The target is an AAA family ATPase, possibly a single domain of the full protein, and the binder is a 75-residue minibinder with three helices.

Target sequence: MYESYYGFKKTPFMRSIDTKELYQHQDFVEVKHRLKYAMEKRTFAVITGPVGAGKTTVLRCIREELNNNIYTYIYISQSALTPKIFYNEILKQLNLNTVYAKPEAKLMVNKAVLSMFNANKIPVIVVDEAHLLSDAMLEEIRFLINFDMDSMSPLSLILVGQPELRQRLKLRTLEAIAQRVMVNYHLDGLNRPGTEDYILTHLKVAGLGTPLFTDEAINEIFQYTAGIPRKINNLCEKCLLEGYIHEKKLIDDILVKRVIKNEFE

Starting binder: NKVDIALRWLGNMFDYDDFYDDDDDDDDDDEFRRRLAEKYRRFLERFQQAREQNPDASDEEAVEMFFKLFDEFFQ

Structure prediction before any mutation:
């Protein structure tokens, strides 16, 4: 629809586009390297950032790049995670039967982790949405990571969440967890130049080599989105549709402001 | 070494009570937990006896003894 109108070869601003080429932002490359290091060293890591800052994209890229002969990747993202549900979800992703009793689920996870450790494999447990974890879950995590800094753990644990997770871990009651964090990284939104580069890269990958968004449009996009990639994608897509509907050859700040008012306010 | 890491992992998982576990604890869970802790204690005793009976065992042989006994106790 608008793809033909603007001359795109494929739809811009989609999640299905290869994000490795689109997301060569310094923070993306650095957090990916730090997480791979944490996994190799069997350590505890915490990754934070606002919704849409690219946390899930980083995790997906790492999962695709991990050597499955060495690493077993376990991804958990549940809003009401209890210790029983946590252990049963690990069992499920290991293709083991889940069980009713928490102590049995815990034993079965222990057996699986030790079996992988004996085989020189590394289980990597990623808990997404970790800002939503209960005190009971954080206490369970504390016991999982309770090992000496000089000792090798049998697994790597990665907490991923919104910025409130970072603030919560600063609480004195969670000091025992916080001091065990070996990798702590915060993904921010793109700055103004980074937002411009992001938009232009998406358009280039989609096959457009000429300017489509004015500088003033990019300013409005940056101000509204705070450089958050998911928000940039959503706003830019709606701007392209609005421009197509109203037969606009360029996306200017007036059009962007109209889209913001009509679709998001 | 692998034995030290495995012992620490098991110790952490069996030595602590879960003070925030509300709806998942019942009498059957408590009995199961107590039986597991006793089984872990007996495993440690048997492993220590095996180490004392084989004082010249290599690190690789100690790992083999550990996981063999572990599989026997925690099938």
């Amino acid at each position: 629809m608008y793809e033909s109108y603007y001359g795109f070869k494929k739809t811009p601003f989609m999640r299905s586009i290869d994000t490795k080429e689109l997301y060569q932002h310094q923070d993306f490359v650095e957090v990916k390297h730090r997480l791979k290091y944490a996994m190799e060293k069997r350590t505890f890591a915490v990754i934070t950032g606002p919704v849409g800052a690219g946390k899930t994209t980083v995790l997906r890229c790492i999962r695709e790049e991990l050597n499955n002969n060495i690493y077993t990747y376990i991804y958990i993202s549940q809003s009401a995670l209890t210790p029983k549900i946590f252990y049963n979800e690990i069992l499920k992703q290991l293709n083991l039967n889940t069980v009713y009793a928490k102590p049995e689920a815990k034993l079965m996870v222990n057996k699986a982790v030790l079996s992988m450790f004996n085989a020189n494999k590394i289980p990597v447990i990623v808990v997404d949405e970790a800002h939503l974890l209960s005190d009971a879950m954080l206490e369970e995590i504390r016991f999982l990571i309770n090992f000496d800094m000089d000792s090798m753990s049998p697994l790597s644990l990665i907490l991923v969440g919104q910025p409130e997770l970072r603030q919560r871990l600063k609480l004195r009651t969670l000091e025992a967890i916080a001091q065990r964090v070996m990798v702590n990284y915060h993904l921010d939104g793109l700055n103004r130049p980074g937002t411009e580069d992001y938009i232009l890269t998406h358009l280039k990958v989609a096959g457009l080599g000429t300017p489509l968004f004015t500088d003033e449009a990019i300013n409005e996009i940056f101000q509204y989105t705070a450089g958050i990639p998911r928000k940039i994608n959503n706003l830019c897509e709606k701007c392209l549709l609005e421009g197509y509907i109203h037969e606009k050859k360029l996306i200017d700040d007036i059009l962007v402001k109209r889209v913001i008012k009509n679709e998001f306010e | 070494n692998k034995v030290d890491i495995a012992l620490r992992w098991l110790g952490n998982m069996f030595d602590y009570d879960d003070f925030y576990d509300d709806d998942d604890d019942d009498d059957d869970d408590d009995e199961f937990r107590r039986r597991l802790a006793e089984k872990y204690r007996r495993f440690l005793e048997r492993f220590q006896q095996a180490r004392e009976q084989n004082p010249d065992a290599s690190d690789e042989e100690a790992v083999e003894m550990f996981f063999k006994l572990f599989d026997e106790f925690f099938q």

The site lies along a target helix running from K102 to N118, with a neighboring helix and loop between D135 and L155. Nonpolar residues such as L107, L114, F117, F143 and F147 sit among charged ones, including K106, K111 and D148. All structures and outcomes here are computational predictions, and none comes from an experiment.

Mutant 1 changes F to Y at position 32, in binder helix 2, where F32 rests against target P103 and E104. In silico it is about level with the starting design, which is retained. Y32 hydrogen bonds to target E104 and touches A101, but the binder shifts and its F74 leaves target K111, possibly offsetting the gain.

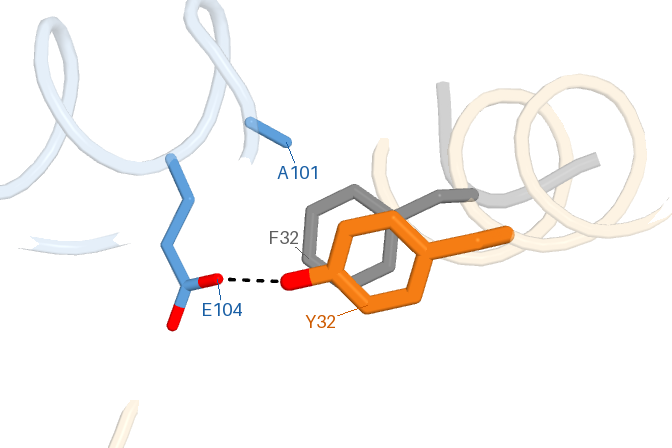
F to Y at position 32 near target A101 and E104, with the old binder overlaid on the new pose, the old side chain gray, the new one orange and target residues blue. Throughout, dashed lines are the polar contacts of just the one model drawn; the text counts only contacts that most of the models share.

Mutant 2 combines F to M at position 32 with F to H at position 74. In helix 3, F74 lies against target L107 and K111, and its backbone hydrogen bonds to K111. The pair underperforms the starting design in silico. No reliable binding mode emerges, so contacts cannot explain the result.

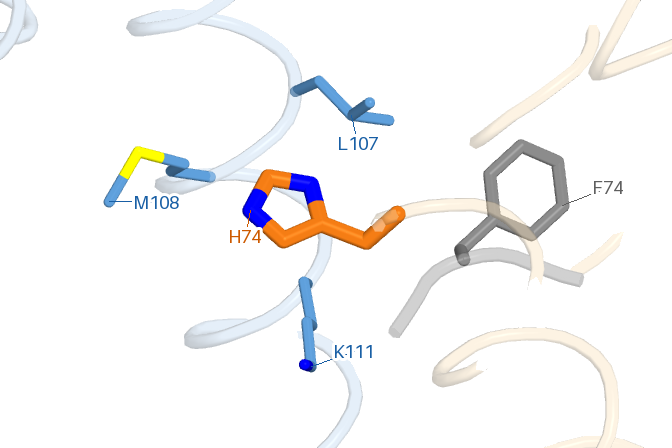
F to H at position 74, with target L107, M108 and K111.

Mutant 3 changes N to L at position 12 and F to D at position 74. N12, in helix 1, hydrogen bonds to the backbone of target N146, while F74 covers target L107. This mutant underperforms by a wide margin in silico, again with an uncertain placement. Leucine cannot make that side-chain bond and aspartate is a poor partner for L107, so either could contribute.

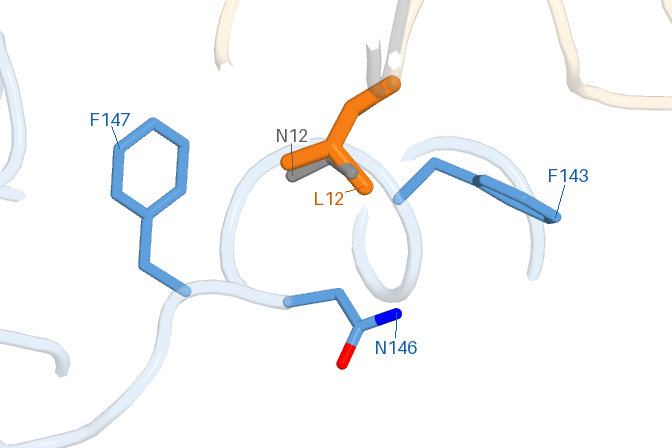
N to L at position 12, with target F143, N146 and F147.

Mutant 4 carries D to E at position 21 and F to V at position 32. D21, in a binder loop, forms a salt bridge with target K102, and F32 touches target P103 and E104. The mutant outperforms the starting design in silico and becomes the best design so far. E21 has no persistent contact, while V32 fits against target A101 and P103, and binder A6 reaches target L114. A compact side chain may seat helix 2 more comfortably, although neither substitution is tested alone.

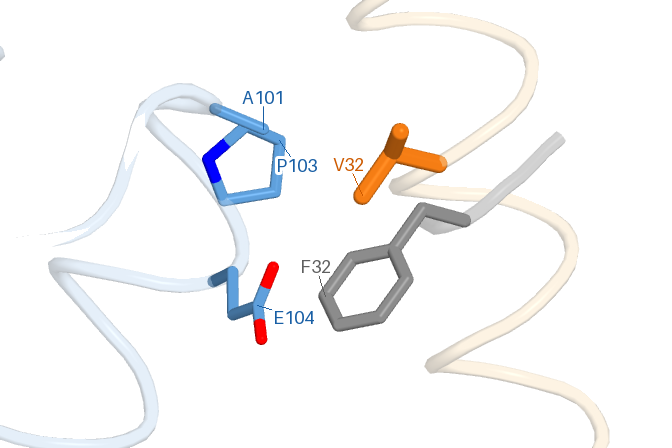
F to V at position 32, with target A101, P103 and E104.

Mutant 5 changes A to M at position 6, where the helix 1 alanine touches target L114. It outperforms mutant 4 in silico and is carried forward. M6 spans target L114 and F117, and binder F66 also meets L114. The longer, flexible side chain probably buries nonpolar surface that alanine cannot reach.

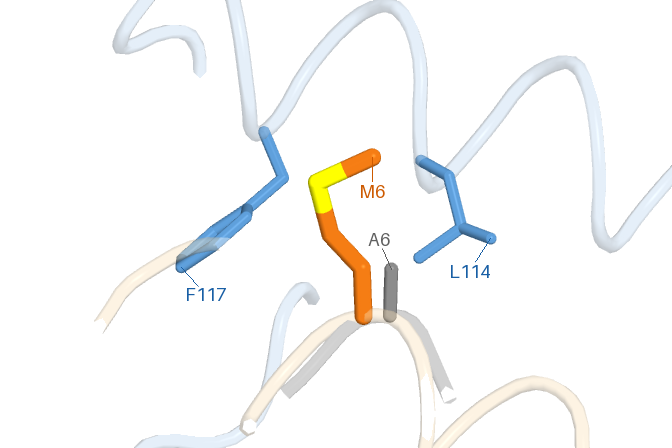
A to M at position 6, with target L114 and F117.

Mutant 6 changes R to D at position 8, D to Y at position 18 and L to Y at position 36. R8, in helix 1, forms a salt bridge with target D148 and hydrogen bonds to S151. Loop residue D18 grazes target F143, and L36 in helix 2 contacts target P103 and L107. In silico, the combination underperforms mutant 5. Y18 lies against target K102 and K106, and Y36 against E104 and L107. D8 keeps the S151 bond but places a negative charge beside target D148, so loss of the favorable charge pairing is a plausible cause.

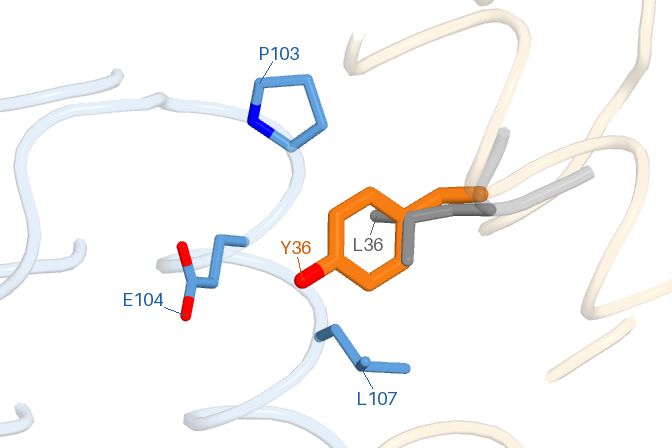
L to Y at position 36, with target P103, E104 and L107.

Mutant 7 changes Y to H at position 16, a helix 1 site with no consistent target contact. Its performance in silico is essentially unchanged, and mutant 5 stays. H16 hydrogen bonds to target K106 and touches F143, but these added contacts bring no evident benefit.

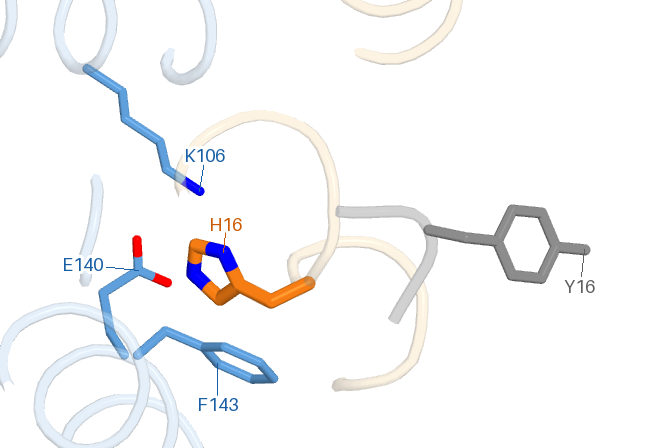
Y to H at position 16 near target K106, E140 and F143, with the old binder overlaid on the new pose.

Mutant 8 changes W to L at position 9, N to Y at position 12 and D to V at position 18. W9, in helix 1, hydrogen bonds to target N110 and nestles among V113, L114, L144, F147, P154 and L155. N12 bonds to the target N146 backbone, and D18 skims target F143. The result underperforms mutant 5 in silico. The binder moves, with Y12 engaging target F143, N146 and F147, and V18 touching K106. L9 gains target F117 but loses N110, V113, L144 and L155, suggesting that leucine cannot replace the indole's bulk and hydrogen bond.

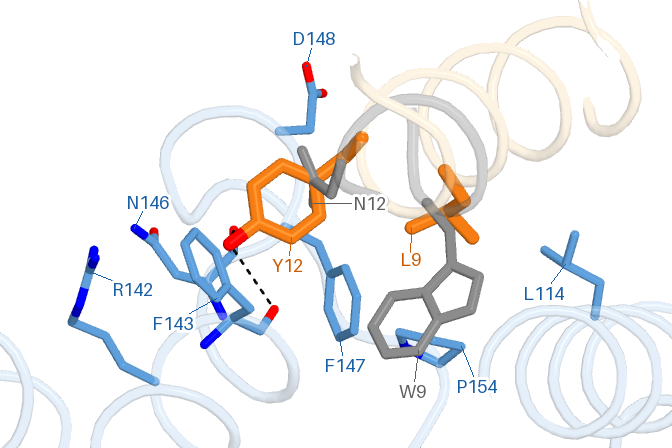
W to L at position 9 and N to Y at position 12, with target L114, F143, N146, F147 and P154 among the residues drawn.

Mutant 9 pairs N to H at position 12, the partner of the target N146 backbone, with Y to H at position 16, which lacks a stable partner. It roughly matches mutant 5 in silico and is not adopted. H12 bonds to the target F143 backbone and lies against N146 and F147, while H16 again meets K106 and F143. Histidine appears tolerated at both sites.

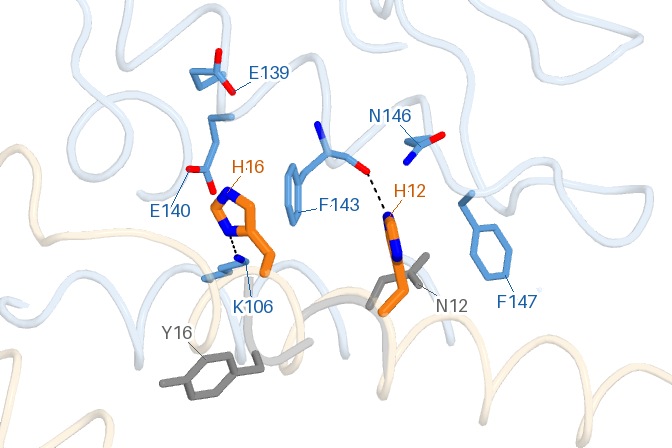
N to H at position 12 and Y to H at position 16, with target K106, E139, E140, F143, N146 and F147.

Mutant 10 changes I to A at position 5, V to W at position 32 and D to E at position 71. I5, in helix 1, contacts target F117 and M152, V32 contacts target A101 and P103, and D71 in helix 3 forms a salt bridge with target K111. The mutant markedly underperforms mutant 5 in silico. E71 preserves the bridge, but A5 loses target M152, W32 touches only E104, and binder D29 and R33 leave target P103. Thinner packing at position 5 and displacement of helix 2 may both contribute.

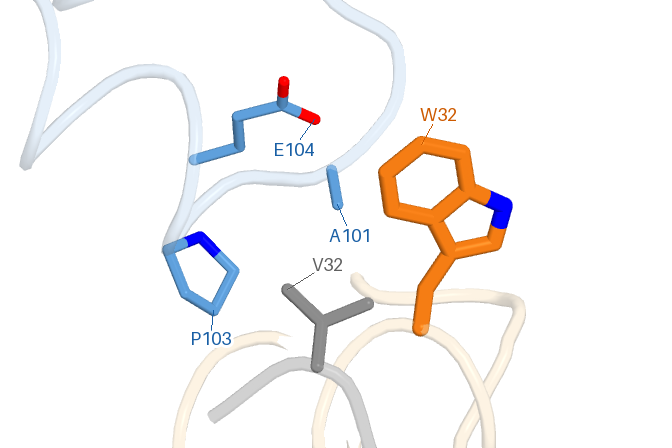
V to W at position 32, with target A101, P103 and E104.

Mutant 11 changes R to E at position 8 and D to S at position 71, whose original residues form salt bridges with target D148 and K111, respectively. It underperforms mutant 5 in silico. E8 touches target F147 and bonds to S151 and the D148 backbone, while S71 makes no lasting contact. Both bridges are gone, and the new contacts apparently do not compensate.

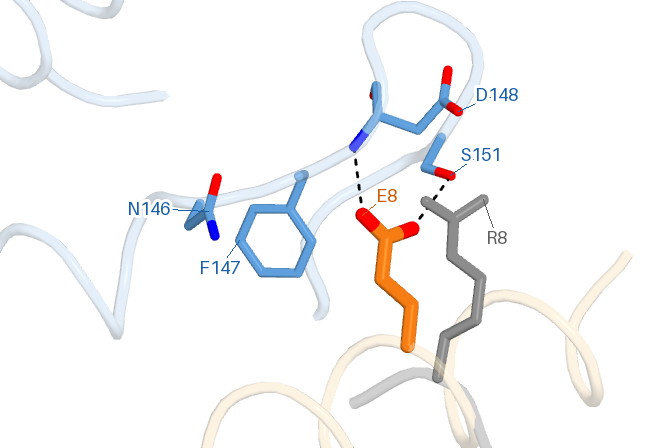
R to E at position 8, with target N146, F147, D148 and S151.

Mutant 12 changes F to V at position 67, where the helix 3 ring covers target L114, S115 and N118. In silico, this substitution underperforms mutant 5. V67 only brushes target N118, and binder F70 loses target L107. Valine is probably too small to cover the surface that the ring does.

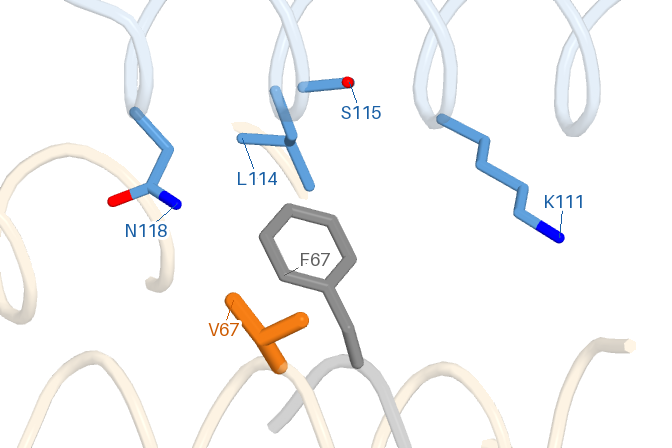
F to V at position 67, with target K111, L114, S115 and N118.

Mutant 13 changes F to L at position 14, R to Q at position 33 and F to L at position 67. F14, in helix 1, lightly touches target L107, R33 in helix 2 rests on target P103, and F67 covers target L114, S115 and N118. Together they underperform mutant 5 severely in silico. L14 has no regular contact and Q33 keeps target P103. L67 meets target K111 and S115 rather than L114, and binder M6 loses target F117. This fits a preference for the ring at position 67, though the other substitutions may add to the loss.

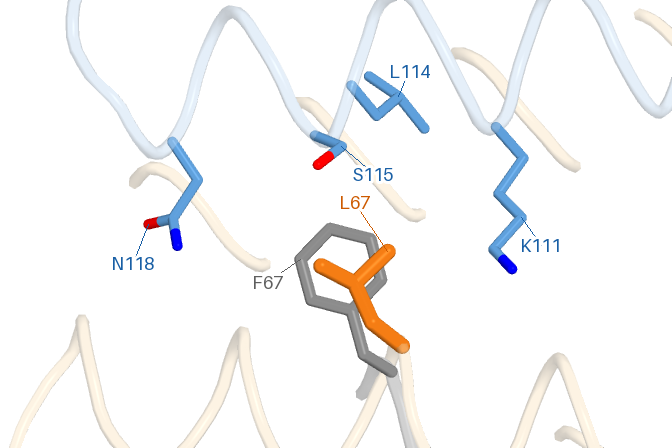
F to L at position 67, with target K111, L114, S115 and N118.

Mutant 14 changes N to H at position 12, M to V at position 13 and D to M at position 17. N12 bonds to the target N146 backbone, M13 in helix 1 contacts target K106 and L107, and loop residue D17 grazes target F143. It outperforms mutant 5 in silico, and all three substitutions are kept. H12 bonds to the target F143 backbone and lies against F143, N146 and F147. V13 meets target K106, N110 and F143, and M17 reaches P103. Added nonpolar packing may explain the gain, and since H12 brought none in mutant 9, V13 or M17 probably contributes.

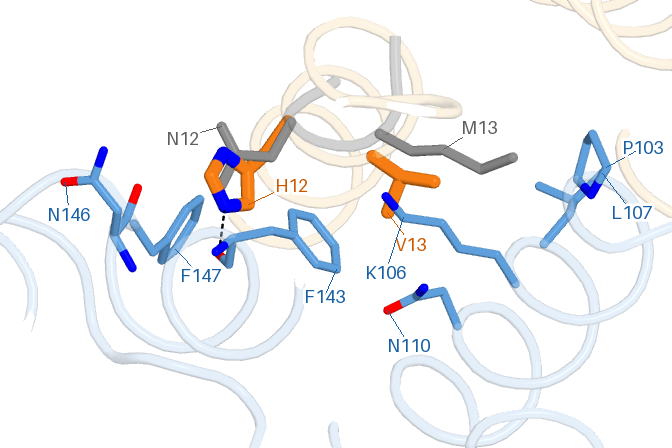
M to V at position 13 and N to H at position 12, with target P103, K106, L107, N110, F143, N146 and F147.

Mutant 15 changes I to V at position 5, L to W at position 10 and Y to H at position 16, all in helix 1. I5 contacts target F117, L10 skirts target L107 and L114, and Y16 now touches target F143 and bonds through its backbone to K106. Against mutant 14, it underperforms heavily in silico. V5 keeps target F117, W10 contacts L107, N110 and L114, and H16 keeps F143 without the K106 bond. Binder F19 and D26 also lose target E139 and Y100, respectively. Crowding by W10 or the shorter V5 may be responsible, but the contacts do not settle this.

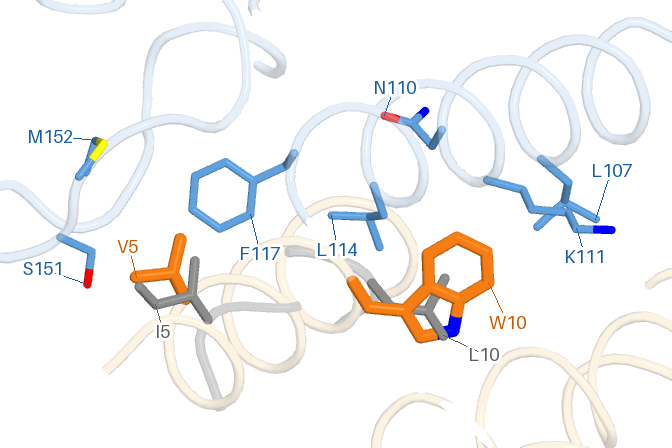
I to V at position 5 and L to W at position 10, with target L107, N110, K111, L114, F117, S151 and M152.

The best design overall is mutant 14, which far outperforms the starting design in silico and has a confidently predicted interface. It differs from the start by M6, H12, V13, M17, E21 and V32.

Final binder: NKVDIMLRWLGHVFDYMDFYEDDDDDDDDDEVRRRLAEKYRRFLERFQQAREQNPDASDEEAVEMFFKLFDEFFQ

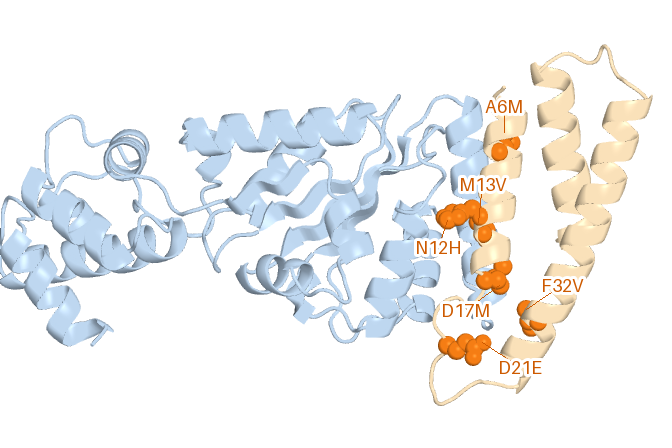
The final complex, with the target pale blue, the binder pale orange and side chains that differ from the start as orange spheres.

The predictions favor a binder that covers the target's nonpolar surface with well-fitted side chains. The clearest evidence, from single substitutions, supports methionine over alanine at binder position 6, against target L114 and F117, and phenylalanine over valine at position 67, against L114 and S115. Combined substitutions suggest keeping binder W9 beside target N110, L144 and L155, I5 on target F117, and F74 on target L107. They also favor compact valines at binder positions 13 and 32, a ring that can hydrogen bond at 12, and methionine at 17 near target P103. Among charged residues, the predictions lean toward arginine at binder position 8, near target D148, and an acid at 71, opposite target K111. They caution against acids at binder positions 8 or 74, smaller side chains at 5, 9 or 67, and tryptophan at 10 or 32. An extra hydrogen bond alone, as at positions 16 and 32, does not reliably improve predicted binding.